Editing an antibody against a DUF6036 protein

The target is a DUF6036 domain-containing protein from an unclassified Acidobacteriota bacterium, possibly just one domain of it. The site spans helices and loops near the end of its sequence.

Target: MPRQGKAHGTIPAPWDAFLHDVDGALSSSVEVHCLGAFVLGVLWGLPRPTADVDFIAIRPPSSVEALLAVAGPESEIAKRRGLYFQFITIAEYPADYATRLMSLAPGELNRLVLMVLEVHDIVLAKLARNSPKDRADVEFLARKGLLSEATLRSRFEEEMRPHSLNPERLAVTLELWLEEFLGDGVR

Starting antibody Fv: VH: QVQLVQSGAEVKKPGSSVKVSCKASGGTLTRFSISWVRQAPGQGLEWMGWILTALGYANYAQKFQGRVIITADESSNTAYMELNSLKSEDTAVYYCAKKIRELVRDDGGLHRTLKYIWGQGTMVTVSS VL: DIVLTQTPLSLPVSLGDQASISCRSSQSEEDDDEPIYFHWYLQKPGQSPKLLIYKASNRASGVPDRFSGSGSGTDFTLKISRVEAEDLGVYFCSQESFMSTLTFGAGTKLELK

Computed backbone of the complex, before any changes:
Amino acid sequence: MPRQGKAHGTIPAPWDAFLHDVDGALSSSVEVHCLGAFVLGVLWGLPRPTADVDFIAIRPPSSVEALLAVAGPESEIAKRRGLYFQFITIAEYPADYATRLMSLAPGELNRLVLMVLEVHDIVLAKLARNSPKDRADVEFLARKGLLSEATLRSRFEEEMRPHSLNPERLAVTLELWLEEFLGDGVR
Amino acid sequence: QVQLVQSGAEVKKPGSSVKVSCKASGGTLTRFSISWVRQAPGQGLEWMGWILTALGYANYAQKFQGRVIITADESSNTAYMELNSLKSEDTAVYYCAKKIRELVRDDGGLHRTLKYIWGQGTMVTVSS
Amino acid sequence: DIVLTQTPLSLPVSLGDQASISCRSSQSEEDDDEPIYFHWYLQKPGQSPKLLIYKASNRASGVPDRFSGSGSGTDFTLKISRVEAEDLGVYFCSQESFMSTLTFGAGTKLELK
Repeated sequence: MPRQGKAHGTIPAPWDAFLHDVDGALSSSVEVHCLGAFVLGVLWGLPRPTADVDFIAIRPPSSVEALLAVAGPESEIAKRRGLYFQFITIAEYPADYATRLMSLAPGELNRLVLMVLEVHDIVLAKLARNSPKDRADVEFLARKGLLSEATLRSRFEEEMRPHSLNPERLAVTLELWLEEFLGDGVR
Repeated sequence: QVQLVQSGAEVKKPGSSVKVSCKASGGTLTRFSISWVRQAPGQGLEWMGWILTALGYANYAQKFQGRVIITADESSNTAYMELNSLKSEDTAVYYCAKKIRELVRDDGGLHRTLKYIWGQGTMVTVSS
Repeated sequence: DIVLTQTPLSLPVSLGDQASISCRSSQSEEDDDEPIYFHWYLQKPGQSPKLLIYKASNRASGVPDRFSGSGSGTDFTLKISRVEAEDLGVYFCSQESFMSTLTFGAGTKLELK
């Protein structure tokens, strides 16, 4: 089922040419669930450059090999454009993220349907890796005023902790992020 | 402002244990890390560990792993540091400290301030 | 383990002098990509340490503008443009990991000639 979401602006260069090439090379419609620096850059102005569109899911699931053949790191389009799709096969993210997906640039592409994760879901998907770049991205979003501490805590507890391989480690990471990037709450 | 008030000085024998308390007033310990730092007479500062009070999760410096236990009691707004198997070189002033960050919105957008609140220190003397 | 080396260990001054204190980190090659936050503290006799500078160059609340911090990588400097009597004491550098672990330098005593 497609997700209800507010339409978002146009796809900027250099992504516009890349995504149109990929769209034209696909033989059937695919829905791709995107996150990472591509999404943060296009929607929120993240200054860190990226060469990939990270995705955690595709619909139908059988289309993953077809998408990667057309647009993966080793594809002809990727070699020509220097941009590619990257499938994230090992990731921990909120169980109900799909209910919050938003369409990116609806109506601009024929077969390629870009769905993007909601900003709190993107942040929570970074907990397990907790790299310096992940923390920099979270800090950027916090400085933009885009993050709710209450939303991060409740979504972690309800949608991640029950499914996590190491929930205590993720909980510690989240609390350190809240302390560092969101500061002391006023009470 | 938050203040951290520590328990009083103690004199201990080698091989015994000490438990120092750190009580917050004018604010809460909830949701924040509390660090413990010691200073031997005439020496520099040495970090011992911290606790995330919301989780009861403690992280210890390698040197103290196995000898230190850091805990917190949210109901009494108090953190504790227990050091076991005391030796004469454990004679020091023991401090608790809390990091405070606040997001501030101004003409340049959101930015953070940093402040540390330190307890007054607790002298622990280990003598035979 | 990370070692912070402060120089000088003792810095005799006259009031009104400019003072400069250096701190160098032994940072591990394996941790090159992790952000490391450098801080400066002042401890006066019988008192708890007081934060002066955080993340290399930011003055903490209430710290006069005669204090400035600079540096990057493994080398950091604290400067006092005009030393006042209340500035006397022991200055510590520290570095903080994201996991809030702390390492301190040995200290620099700022004292009158």

All structures and outcomes here are computed; none of these binders has been made or tested. Numbering runs sequentially along each chain. Each round edits the reference, the best design so far.

1. Heavy R31 forms a salt bridge with target E149, heavy L52 rests against target V172, E175 and L176, and heavy L103 has no steady contact. How does heavy R31L/L52V/L103P change predicted affinity? It falls. The variant cannot be placed reliably. Losing a charge pair and shrinking a hydrophobic contact could both hurt, but the edits cannot be separated.

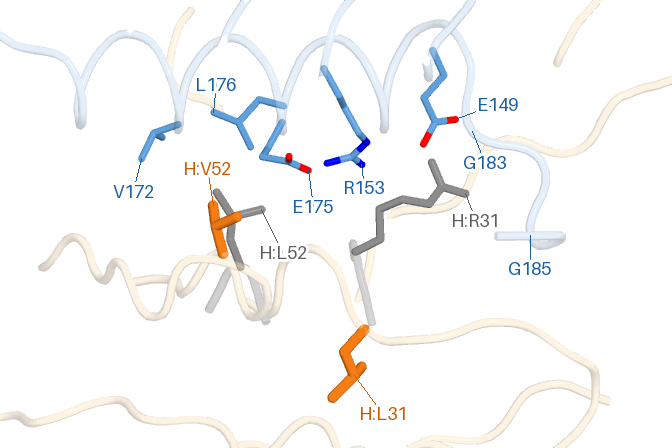
Heavy R31L/L52V near target E149, R153, V172, E175 and L176, with old side chains gray, new ones orange and target residues blue. Only one of the repeated predictions is pictured each time, with dashes for its possible hydrogen bonds; the text goes by what most predictions agree on, which may be fewer bonds.

2. Heavy L55 lies against target A171, V172 and E175, while heavy R112 pairs with target E139 and touches F181. Is heavy L55Y/R112G predicted to bind more strongly or more weakly than the reference? More weakly, with no dependable pose. Tyrosine may crowd the helix, or glycine may loosen CDR-H3.

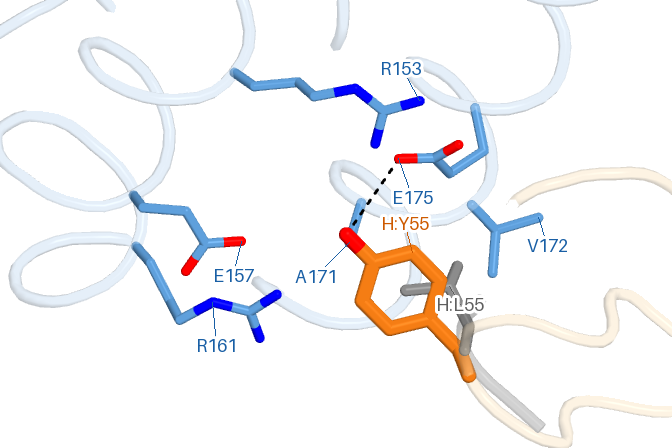
Heavy L55Y near target A171, V172 and E175.

3. Does heavy L55N, replacing that same leucine alone, weaken or strengthen predicted binding? It weakens it greatly, and the pose is uncertain. Polar asparagine probably makes a poor cover for target A171 and V172.

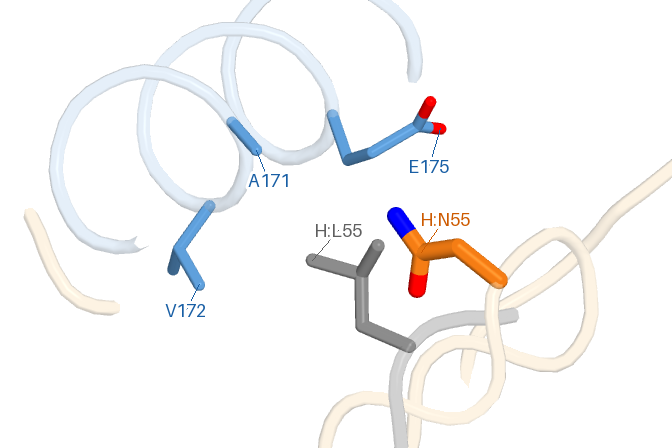
Heavy L55N beside target A171, V172 and E175.

4. Heavy K99 forms a salt bridge with target E180. Is there any predicted benefit from heavy K99Y? None; it is a large liability. No trustworthy pose emerges, so lost charge and added bulk both remain possible causes.

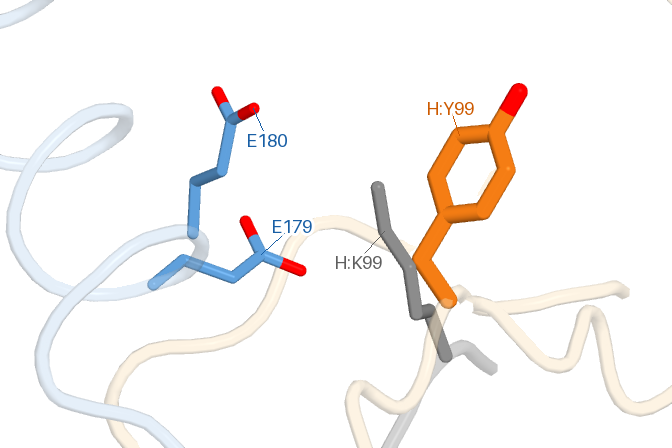
Heavy K99Y near target E179 and E180.

5. Heavy R112 pairs with target E139, while heavy L103 and light T101 lack steady contacts. Does heavy L103R/R112S with light T101R make predicted binding less effective? No, it is about equally effective, so the reference stays. Heavy R103 grazes the target's tail, and the other new residues hold nothing. The pose shifts, and heavy K99 loses target E180, perhaps offset by light Y37 hydrogen-bonding to it and light D32 pairing with target R169.

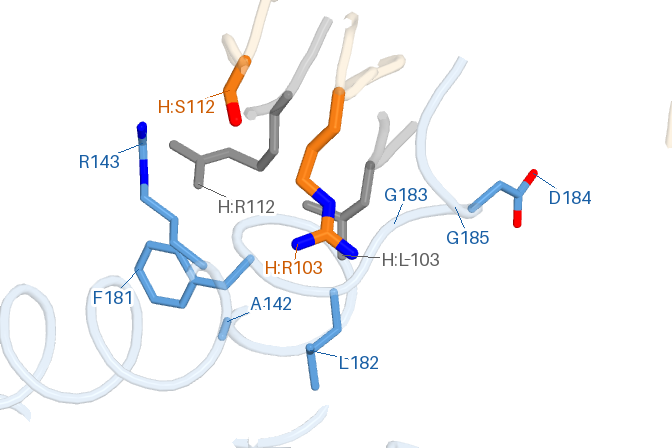
Heavy L103R/R112S near target R143 and F181 through G185.

6. Heavy R101 pairs with target E180 and bonds backbone to backbone with D184. Heavy L103 is free, and light S100 skims target L176. Does heavy R101D/L103I with light S100Q make the modelled binder stickier? No, far less sticky, and its placement is unclear. Aspartate facing acidic residues is the likeliest culprit, though it is not isolated.

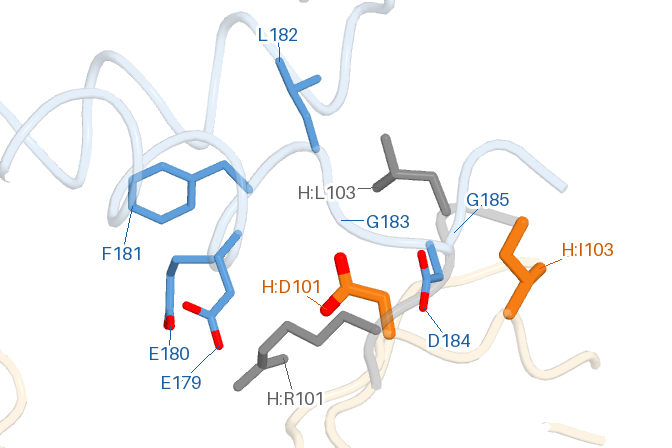
Heavy R101D/L103I near target E179 through G185.

7. What happens to predicted affinity with heavy L103V alone, where leucine has no steady partner? It stays about level, and the edit is not kept. Valine only brushes target G183, so the swap probably changes little.

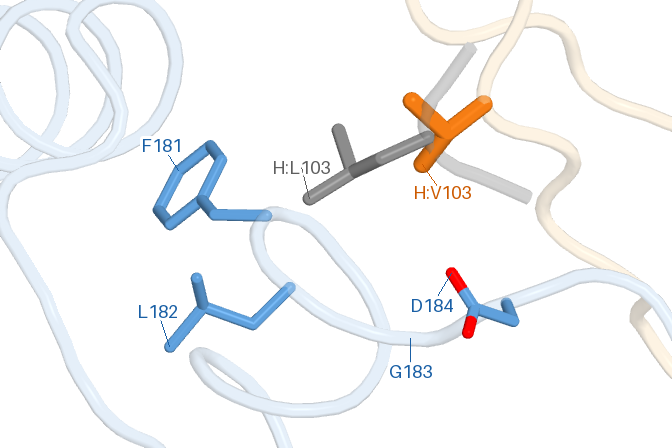
Heavy L103V near target F181 through D184.

8. Heavy K99 and R101 both pair with target E180. Is heavy K99T/R101S a stronger or weaker predicted binder? Far weaker, without a reliable pose. Removing both charges plausibly leaves this acidic patch short of partners.

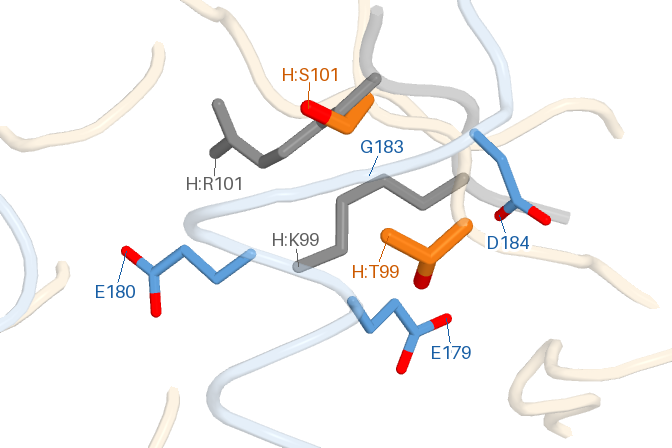
Heavy K99T/R101S near target E179, E180 and D184.

9. Heavy E102 grazes target D184, and heavy K99 pairs with target E180. Does heavy K99Y/E102Y strengthen or weaken modelled binding? It weakens it sharply, leaving the pose unresolved. K99Y does similar damage alone, and the second tyrosine brings no evident rescue.

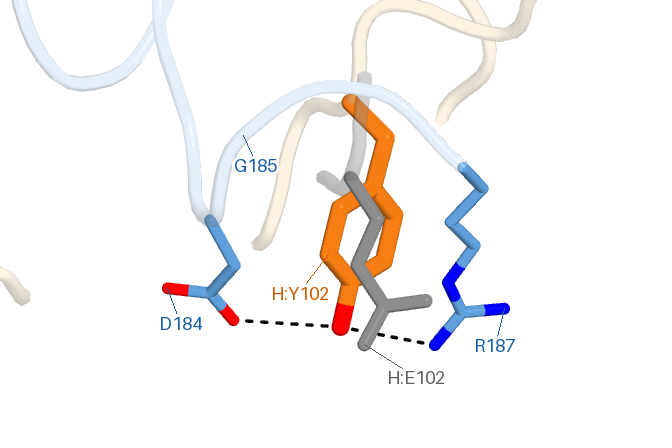
Heavy E102Y near target D184, G185 and R187.

10. Heavy A54, in CDR-H2, has no steady contact. Does heavy A54R offer any predicted benefit? Yes, and it becomes the reference. Arginine reaches target E175 for a salt bridge, which apparently outweighs lying against the like charge of R153. Heavy R31 also gains a pairing with target D184.

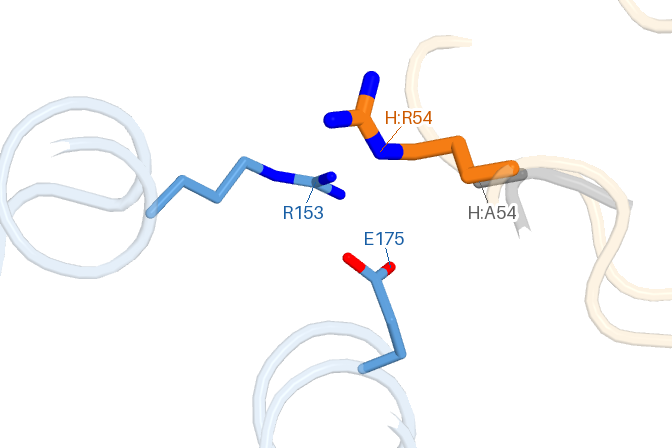
Heavy A54R near target R153 and E175.

11. Heavy S33 hydrogen-bonds to target E179, and heavy R54 pairs with target E175. Is predicted binding less effective with heavy S33L/R54Q? Yes, less effective. Leucine merely skims target L176, while glutamine touches E175 without a salt bridge. Either lost polar interaction could explain the drop.

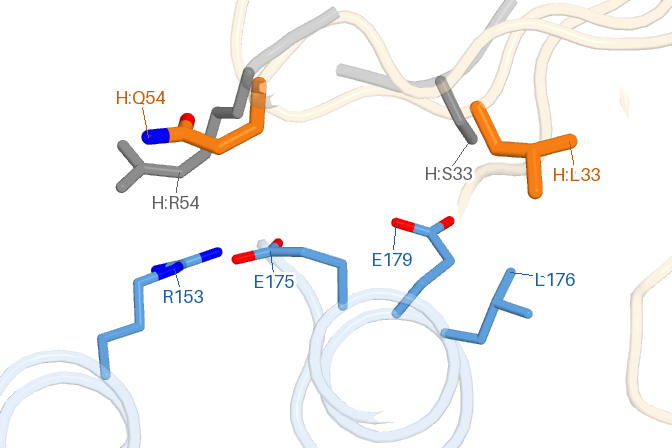
Heavy S33L/R54Q near target R153, E175, L176 and E179.

12. Heavy R31 now pairs with target E149 and D184, heavy L52 covers target V172 and E175, and heavy L103 touches target V186. Is heavy R31S/L52R/L103F predicted to be stickier? No, less sticky. Heavy R52 pairs with target E179, and heavy F103 settles against target L182 and V186. Those gains may not repay losing R31's salt bridges and heavy S33's hydrogen bond to target E179.

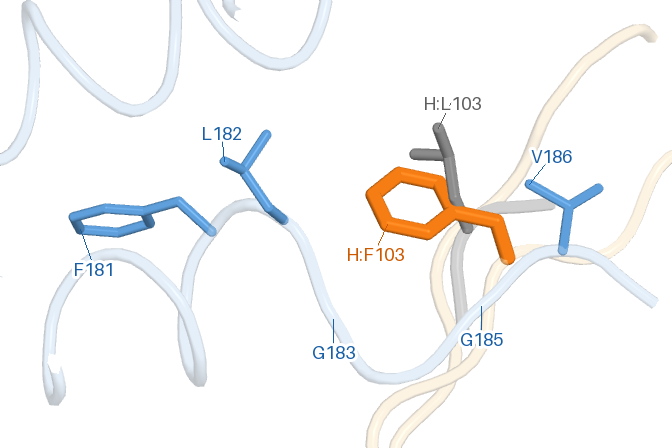
Heavy L103F near target F181, L182 and V186.

13. Heavy F32 has no steady contact in the reference, and light S100 skims target L176. How does predicted affinity respond to heavy F32R with light S100K? It rises, and both edits carry forward. Heavy R32 bridges target E149 and D184, taking over the latter from heavy R31, while light K100 lies against target L176. Added positive charge likely suits this acidic surface, though the credit cannot be divided.

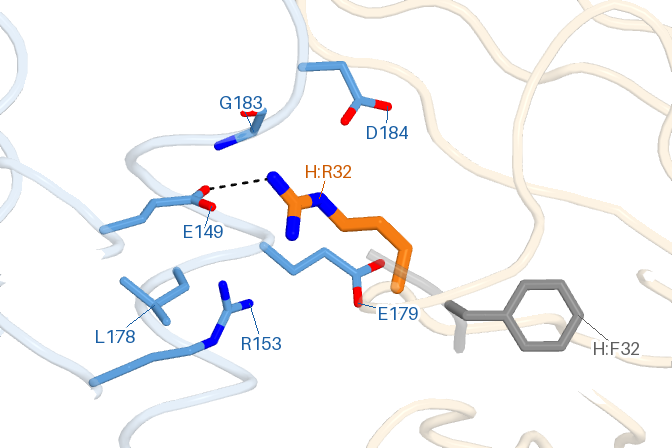
Heavy F32R near target E149, R153, E179 and D184.

14. Heavy I100 grazes target D184, while heavy G109 and L110 have no steady partners. Does heavy I100R/G109E/L110I give a stronger or weaker predicted binder? A stronger one, and the new reference. Heavy I110 meets target R143 and G145 and bonds backbone to backbone with R143, whereas heavy R100 and E109 make only glancing contact. Since any residue has a backbone, the gain may reflect a better-seated CDR-H3.

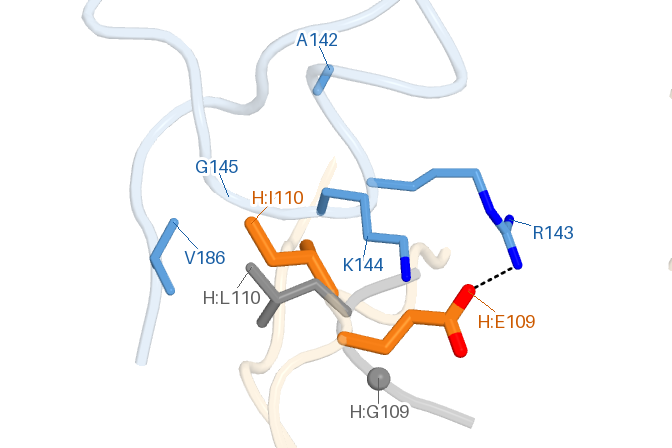
Heavy G109E/L110I near target R143, K144 and G145.

15. Heavy L103 now lies along the target's tail, bonding to the backbone of G185 and R187. Heavy R112 pairs with target E139 but sits near positive R143, and light D33 brushes target P132. Does heavy L103R/R112L with light D33E weaken or strengthen predicted binding? It strengthens it, and all are kept. Heavy L112 nestles against target F181, L182 and G183, and heavy R103 hydrogen-bonds to target L182's backbone; light E33 remains peripheral. Heavy E109 gains a salt bridge with target K144, and light K100 trades target E180 for E179. Hydrophobic cover and less repulsion at heavy 112 may help, but neither is isolated.

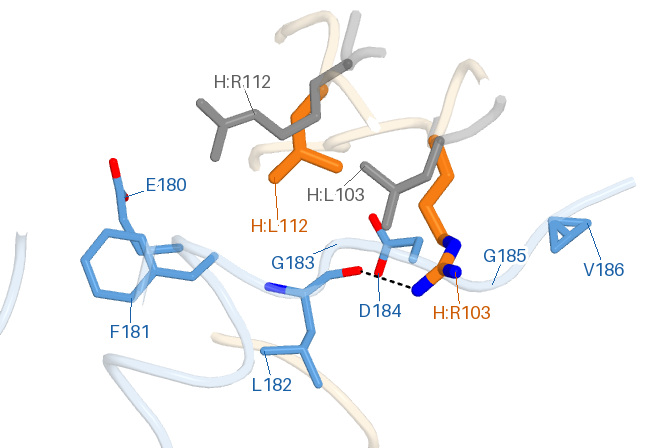
Heavy L103R/R112L near target E180 through V186.

That last reference is the best overall, with a confidently modelled interface and far better predicted binding than the start.

Final design: VH: QVQLVQSGAEVKKPGSSVKVSCKASGGTLTRRSISWVRQAPGQGLEWMGWILTRLGYANYAQKFQGRVIITADESSNTAYMELNSLKSEDTAVYYCAKKRRERVRDDGEIHLTLKYIWGQGTMVTVSS VL: DIVLTQTPLSLPVSLGDQASISCRSSQSEEDDEEPIYFHWYLQKPGQSPKLLIYKASNRASGVPDRFSGSGSGTDFTLKISRVEAEDLGVYFCSQESFMKTLTFGAGTKLELK

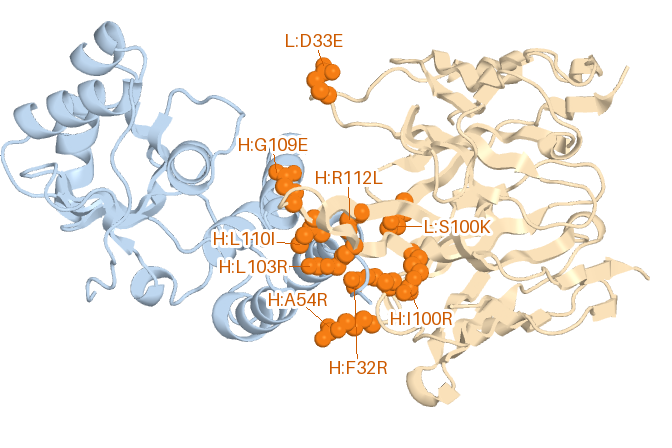
The final complex, with the target pale blue, the binder pale orange and side chains differing from the start as orange spheres.

The predictions favor positive side chains facing the target's acidic residues: heavy R31 and R32 at E149, R32 also at D184, heavy R54 at E175, heavy R101 and light K55 at E180, and light K100 at E179. Small, polar heavy S33 also serves target E179. The target's basic edge takes glutamates, with heavy E109 at R143 and K144, and light E34 at R135.

Hydrophobic side chains cover the rest: heavy L52 and L55 around target V172, light F98 and M99 at target L176, and heavy L112 at target F181 and L182. Heavy R101 and I110 add backbone bonds.

The clearest edits to avoid, each tested alone, are heavy L55N and K99Y, even though K99 has no steady contact in the final model. Combined edits also argue against removing the charge at heavy 31, 54 or 101.